Nanobody mutations against ribosomal protein uL23

The target is large ribosomal subunit protein uL23 from a Chloroflexota bacterium.

Target sequence: MSRSAAEVILGPVISEKSYAQSQLRKYTFRVAPDASKPEIARAIEEHYEAQGVKVESVNTLHVRGKDKRLGMRGAPGRTKNWKKAVVTLAEGQNLPDLFGSL

Starting nanobody, numbered sequentially along the chain: QVQLQESGGGLVQAGGSLRLSCAASGRDLDDYLFGWFRQAPGTEREFVAAIFWSSGRTYYADSVKGRFTISIDKAKNTVYLQMNSLKPEDTAVYYCAAVRPGYTTPENIYWGQGTQVTVSS

Co-folded model of the target and the binder:
Amino acid sequence: MSRSAAEVILGPVISEKSYAQSQLRKYTFRVAPDASKPEIARAIEEHYEAQGVKVESVNTLHVRGKDKRLGMRGAPGRTKNWKKAVVTLAEGQNLPDLFGSL
Amino acid sequence: QVQLQESGGGLVQAGGSLRLSCAASGRDLDDYLFGWFRQAPGTEREFVAAIFWSSGRTYYADSVKGRFTISIDKAKNTVYLQMNSLKPEDTAVYYCAAVRPGYTTPENIYWGQGTQVTVSS
Repeated sequence: MSRSAAEVILGPVISEKSYAQSQLRKYTFRVAPDASKPEIARAIEEHYEAQGVKVESVNTLHVRGKDKRLGMRGAPGRTKNWKKAVVTLAEGQNLPDLFGSL
Repeated sequence: QVQLQESGGGLVQAGGSLRLSCAASGRDLDDYLFGWFRQAPGTEREFVAAIFWSSGRTYYADSVKGRFTISIDKAKNTVYLQMNSLKPEDTAVYYCAAVRPGYTTPENIYWGQGTQVTVSS
């Protein structure tokens, strides 16, 4: 089954580090936990097809959730574990500022 | 639990200046990225400028570099967008946004109501 780019790329990861890395053609996303590197690369190229981007590499890692008062009622808890992908674009290519998909 | 209120929009002649304000209320603002976005009728919302609350580091869209300046007054919990050398193509509704670092979900993005900026030729 080929799932849509929106099912694979769940949203940008915005932090000072990830935003600074975007200046070096490295873009950080939250991705489906079961997404493979090739699937992530294809999803990015599909999602940003109008820009004609080519993915040079994908690095993934699992991120452990943080202890915070989150959720609907603000009760003590932990954010969900999630998968992060750092996608590097080919030389001379960039995504829109703030990942364009805010 | 962040609330944003924009102000400062209006009508201005091309070449003129305006300063937009975004008053923020809420807890733990230190964690947030604040930004300005704009949307003209019949177009998609586009990024204008952003500033990280804690570091003060700023980022700008190419179309506004050198003309617009984003800044923070932490004592007033207010983010500003100084817009100079305004052009008719800057006409849009300008929105302030606050984004919690980490990831974007509906719970982590807060938008203001928007303020209209109209630049006449």

All structures and binding outcomes here are computed, and none has been checked by experiment.

1. Q: The starting design is the running best, but its placement on the target is uncertain, so its residues have no known partners. What do Phe52Lys in CDR2 and Pro101Trp in CDR3 do? A: They are predicted to diminish binding. The mutant gains a charge and a bulky ring but no reliable pose, so the cause is unclear.

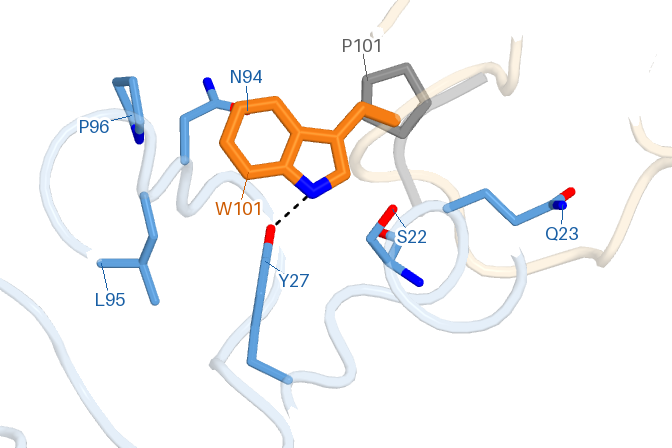
Pro101Trp near target Gln23, Tyr27 and Leu95, with the old binder overlaid on the new pose, the old side chain gray, the new one orange and target residues blue. Throughout, dashed lines are the polar contacts of just the one model drawn; the discussion ignores those that don't recur across predictions.

2. Q: What about Ser55Tyr alone, putting a large aromatic in place of a small polar residue in CDR2? A: This mutation is predicted to diminish binding. Tyrosine keeps a hydroxyl but holds it much farther out, which may matter, though no dependable contacts show it.

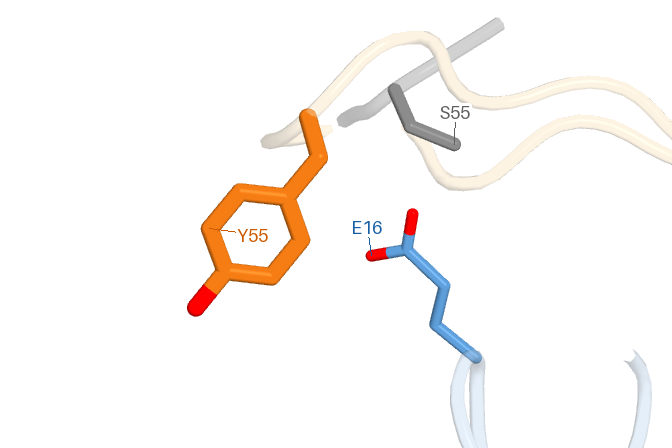
Ser55Tyr with target Glu16.

3. Q: Suppose two tyrosines enter, through Leu33Tyr in CDR1 and Arg57Tyr in CDR2? A: The pair is predicted to diminish binding. Tyrosine is common in antibody interfaces, but these two leave the placement unresolved.

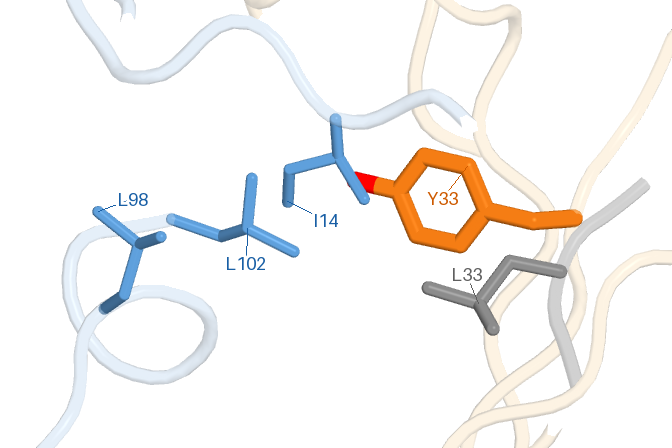
Leu33Tyr with target Ile14, Leu98 and Leu102.

4. Q: How does the nanobody fare with Asp30Ser in CDR1 and Thr105Ser in CDR3? A: Predicted binding stays about the same. Losing a charge and a methyl group does not settle the pose, and neither mutation is kept.

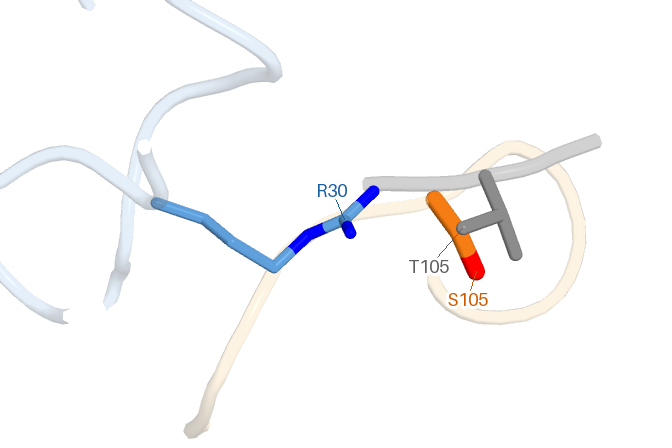
Thr105Ser with target Arg30.

5. Q: Phe52Tyr adds a hydroxyl in CDR2, while Tyr103Leu removes a ring from CDR3. What follows? A: The mutant is predicted to diminish binding. With no trustworthy pose, the two effects cannot be separated.

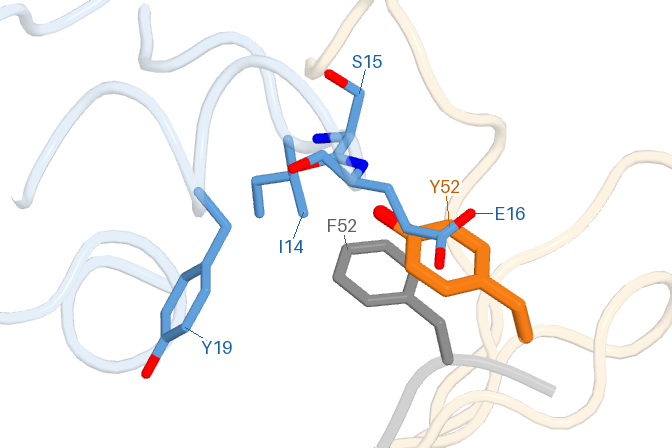
Phe52Tyr with target Ile14, Ser15, Glu16 and Tyr19.

6. Q: What if CDR3 becomes more hydrophobic, through Gly102Phe and Thr104Ile? A: Together they are predicted to diminish binding. Replacing glycine restricts the backbone as well as adding bulk, but the placement is too uncertain to confirm that as the cause.

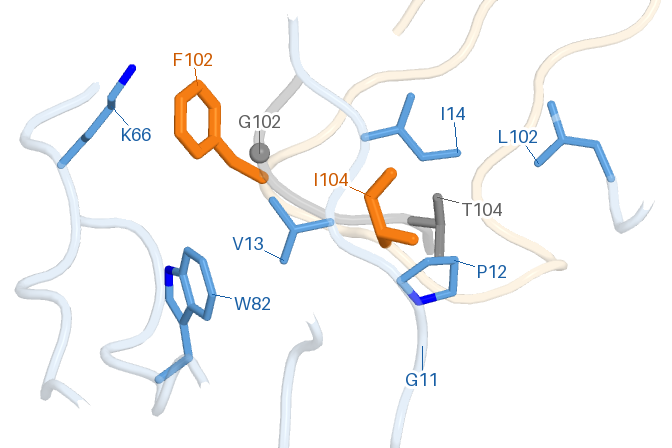
Gly102Phe and Thr104Ile with target Pro12, Ile14, Trp82 and Leu102.

7. Q: What does Phe52Pro do by itself in CDR2? A: It is predicted to diminish binding. No contacts explain this, though proline both removes the aromatic surface and takes away a backbone hydrogen-bond donor.

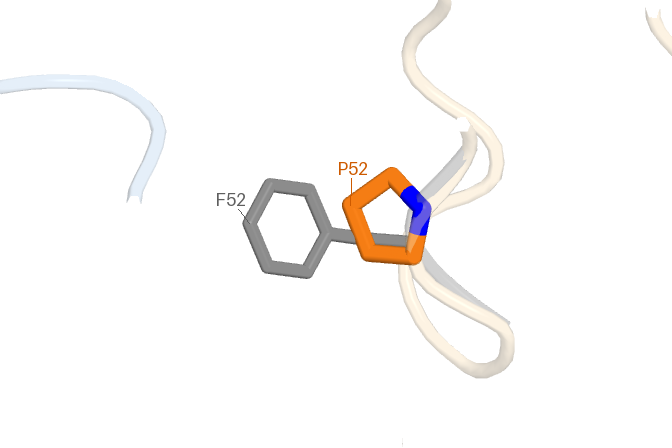
Phe52Pro, with the old binder overlaid on the new pose and no target residue near enough to draw.

8. Q: And if Phe52Pro comes with Asp31Glu, which lengthens an acidic side chain in CDR1? A: This combination is also predicted to diminish binding. The pose remains in doubt, and the starting design remains the running best.

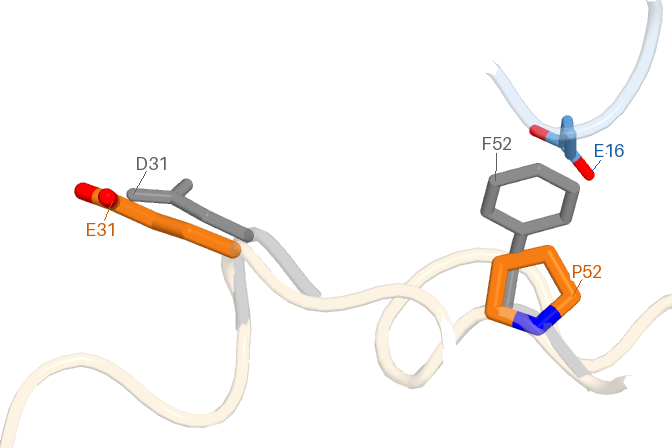
Phe52Pro and Asp31Glu with target Glu16, the old binder overlaid on the new pose.

9. Q: What happens when Phe52Tyr is paired with Tyr103Trp, keeping both positions aromatic? A: The larger side chains are predicted to diminish binding. Again there is no firm placement from which to read a reason.

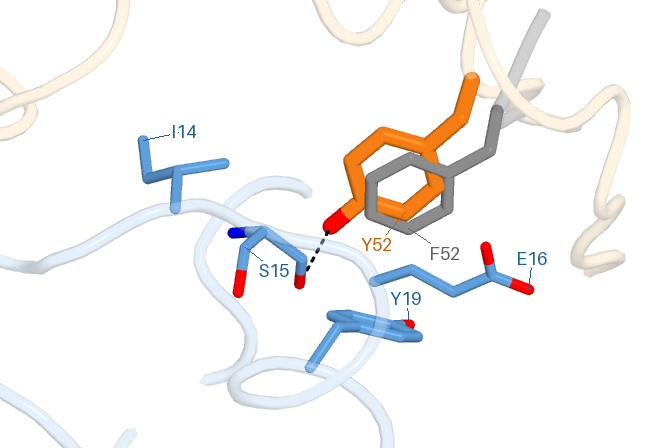
Phe52Tyr with target Ile14, Ser15, Glu16 and Tyr19.

10. Q: Asp28Thr removes a charge from CDR1, and Ile109Val trims a carbon from CDR3, both at sites with no known partners. What is the result? A: The mutant is predicted to boost binding and becomes the running best. A credible pose appears, with Val109 against target Leu102, a natural hydrophobic pairing, while Thr28 makes no lasting contact. Either mutation could be responsible, and both carry forward.

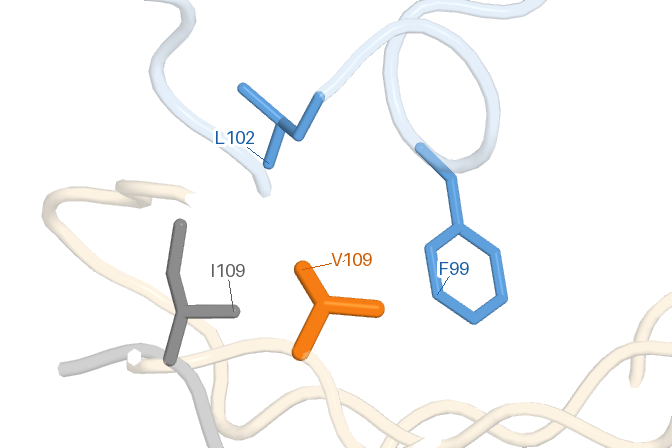
Ile109Val with target Phe99 and Leu102.

11. Q: In CDR2, Tyr59 lies against Tyr19, Ala20 and Gln23 of a target helix, and in CDR3, Ala97 meets target Phe99. What do Tyr59Met and Ala97Trp do? A: They are predicted to diminish binding, and the pose becomes uncertain again. Methionine may cover the helix less well than a flat ring, or tryptophan may crowd a space suited to alanine.

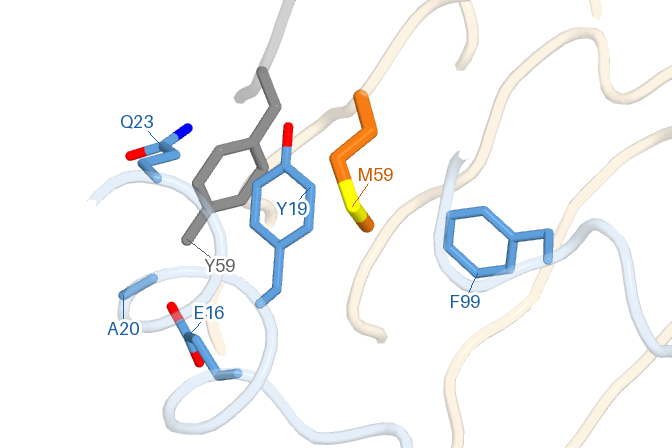
Tyr59Met with target Glu16, Tyr19, Ala20, Gln23 and Phe99.

12. Q: Thr104 in CDR3 rests on target Leu102. What comes of Thr104Val, which swaps a hydroxyl for a methyl? A: This single mutation is predicted to boost binding greatly, and it joins the running best. Val104 touches target Ile14 as well as Leu102, and its backbone hydrogen-bonds to that of target Pro12. Next door, binder Tyr103 leaves target Trp82 for Leu10 and Gly11, hydrogen-bonding to the Leu10 backbone. A nonpolar side chain of the same shape probably seats the loop better along the target strand. Isoleucine showed no such benefit in mutant 6, but it is larger and came with Gly102Phe.

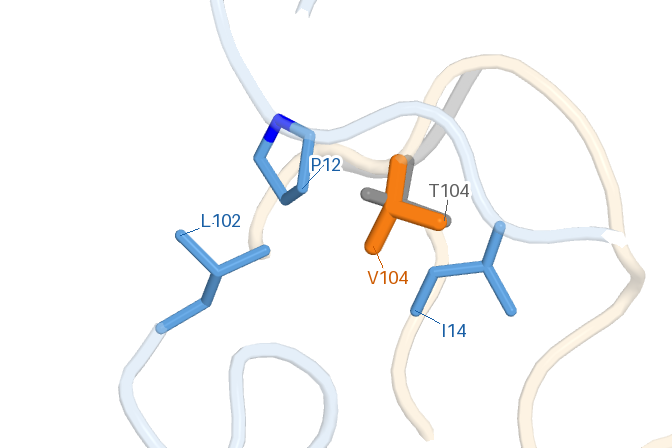
Thr104Val with target Pro12, Ile14 and Leu102.

13. Q: Gly35 in CDR1 just grazes target Phe99, while Phe52 in CDR2 covers target Ser15, Glu16 and Tyr19. How do Gly35Ser and Phe52Ala fare? A: They are predicted to diminish binding sharply, and no reliable pose survives. Alanine cannot span the surface that the ring covered, a likely cause given the earlier Phe52 mutants. Serine may also crowd target Phe99.

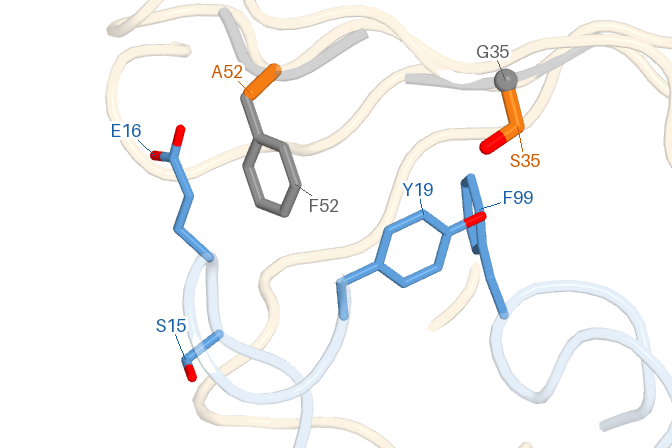
Phe52Ala and Gly35Ser with target Ser15, Glu16, Tyr19 and Phe99, the mutant overlaid on the earlier pose.

14. Q: In CDR3, Gly102 shares a backbone hydrogen bond with target Ile14. Tyr103 contacts target Leu10, Gly11 and Arg30 and hydrogen-bonds to the Leu10 backbone. What about Gly102Pro with Tyr103Gly? A: Here the mutations are predicted to diminish binding severely, leaving the placement unresolved. Proline lacks an amide hydrogen and restricts the backbone, while glycine gives up the whole ring. Either could undo the pairing with the target strand.

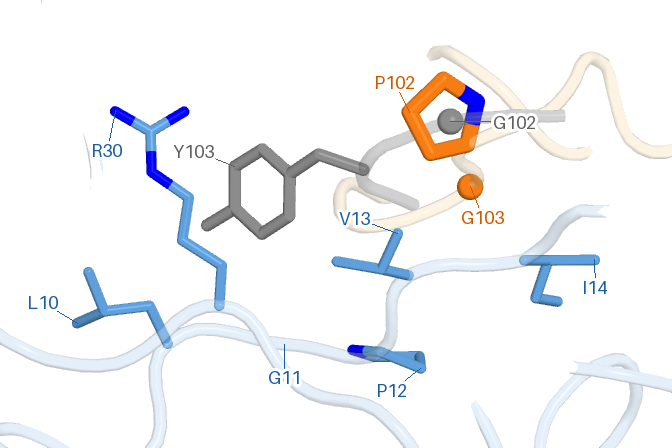
Gly102Pro and Tyr103Gly with target Leu10 through Ile14 and Arg30, the mutant overlaid on the earlier pose.

15. Q: Tyr59Gly removes the ring lying on target Tyr19, Ala20 and Gln23, and Tyr103Phe removes the hydroxyl from the residue bonded to target Leu10. What is the effect? A: The mutant is predicted to diminish binding. Phe103 loses the hydrogen bond but still meets target Leu10, Gly11 and Arg30, whereas Gly59 only brushes target Tyr19. Binder Leu33 and Ala50 lose target Tyr19, binder Phe37 loses target Gly100, and binder Phe47 and Ala50 pick up target Phe99. This rearrangement suggests that the Tyr59 ring helps hold the nanobody in position.

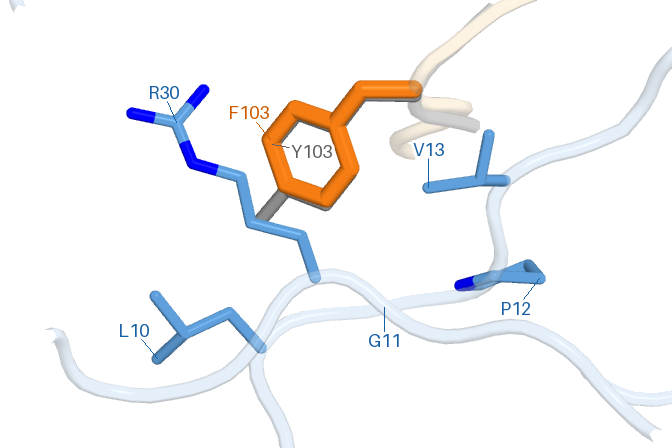
Tyr103Phe with target Leu10, Gly11, Pro12, Val13 and Arg30.

16. Q: Pro101 in CDR3 makes only glancing contact with target Ile14 and Ser15. What if Pro101Leu accompanies Tyr103Phe, at the site beside target Leu10, Gly11 and Arg30? A: The pair is predicted to boost binding, giving a new running best. Leu101 settles against target Ile14, and Phe103 keeps its three neighbours without the hydrogen bond. Binder Val104 gains packing with target Pro12, while binder Val109 loses target Phe99. Leucine plausibly covers the hydrophobic Ile14 better than proline, though neither mutation is tested alone. Since Phe103 is tolerated here, Tyr59Gly looks the likelier cause of the loss in mutant 15.

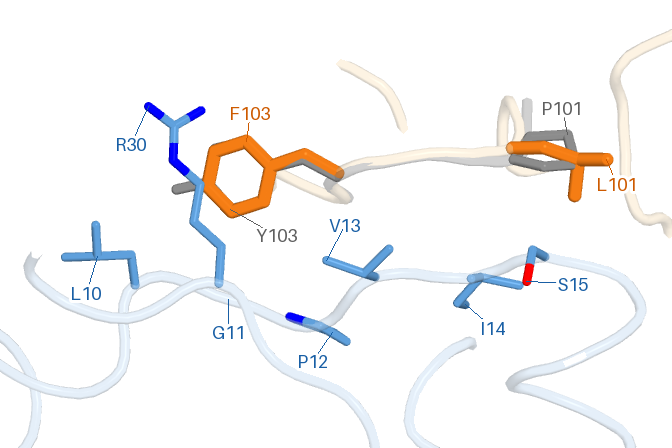
Pro101Leu and Tyr103Phe with target Leu10 through Ser15 and Arg30.

Mutant 16 is the best design overall, carrying Asp28Thr, Pro101Leu, Tyr103Phe, Thr104Val and Ile109Val. Its interface is confidently modelled, and it is predicted to bind far better than the start.

Final sequence: QVQLQESGGGLVQAGGSLRLSCAASGRTLDDYLFGWFRQAPGTEREFVAAIFWSSGRTYYADSVKGRFTISIDKAKNTVYLQMNSLKPEDTAVYYCAAVRLGFVTPENVYWGQGTQVTVSS

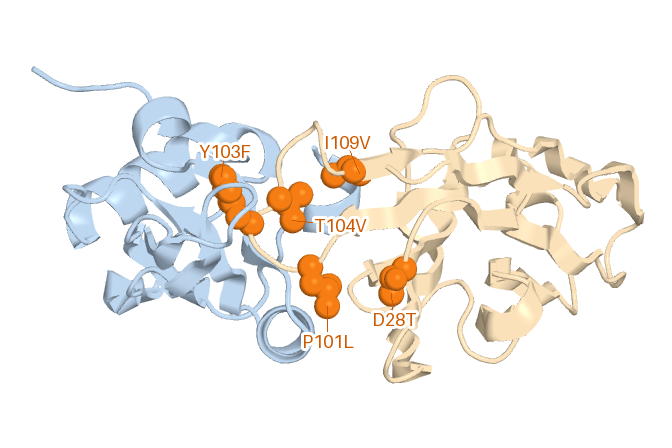
The whole final complex, with the target pale blue, the binder pale orange and the side chains that differ from the start as orange spheres.

What does this target want from a binder? Along the strand from target Leu10 to Ile14, the predictions favor a CDR3 that pairs backbone to backbone and supplies nonpolar side chains. That means leucine at binder position 101, glycine at 102, a phenyl ring at 103 and valine at 104, the clearest single gain.

At the helix around target Tyr19, they favor keeping binder Phe52 and Tyr59 as broad aromatic surfaces, supported by Leu33 and Ala50, with Ser55 hydrogen-bonding to target Glu16. Around target Phe99 and Gly100, the modelled contacts are hydrophobic, from binder Leu33, Ala97 and Val99 and the framework's Phe37 and Trp111, while framework Phe47 meets target Asp97.

The predictions disfavor proline at binder position 52, tyrosine at 55 and a return to threonine at 104. On the weaker evidence of paired mutations, they also argue against stripping the rings from 52, 59 or 103, adding bulk at 97, or replacing Gly102.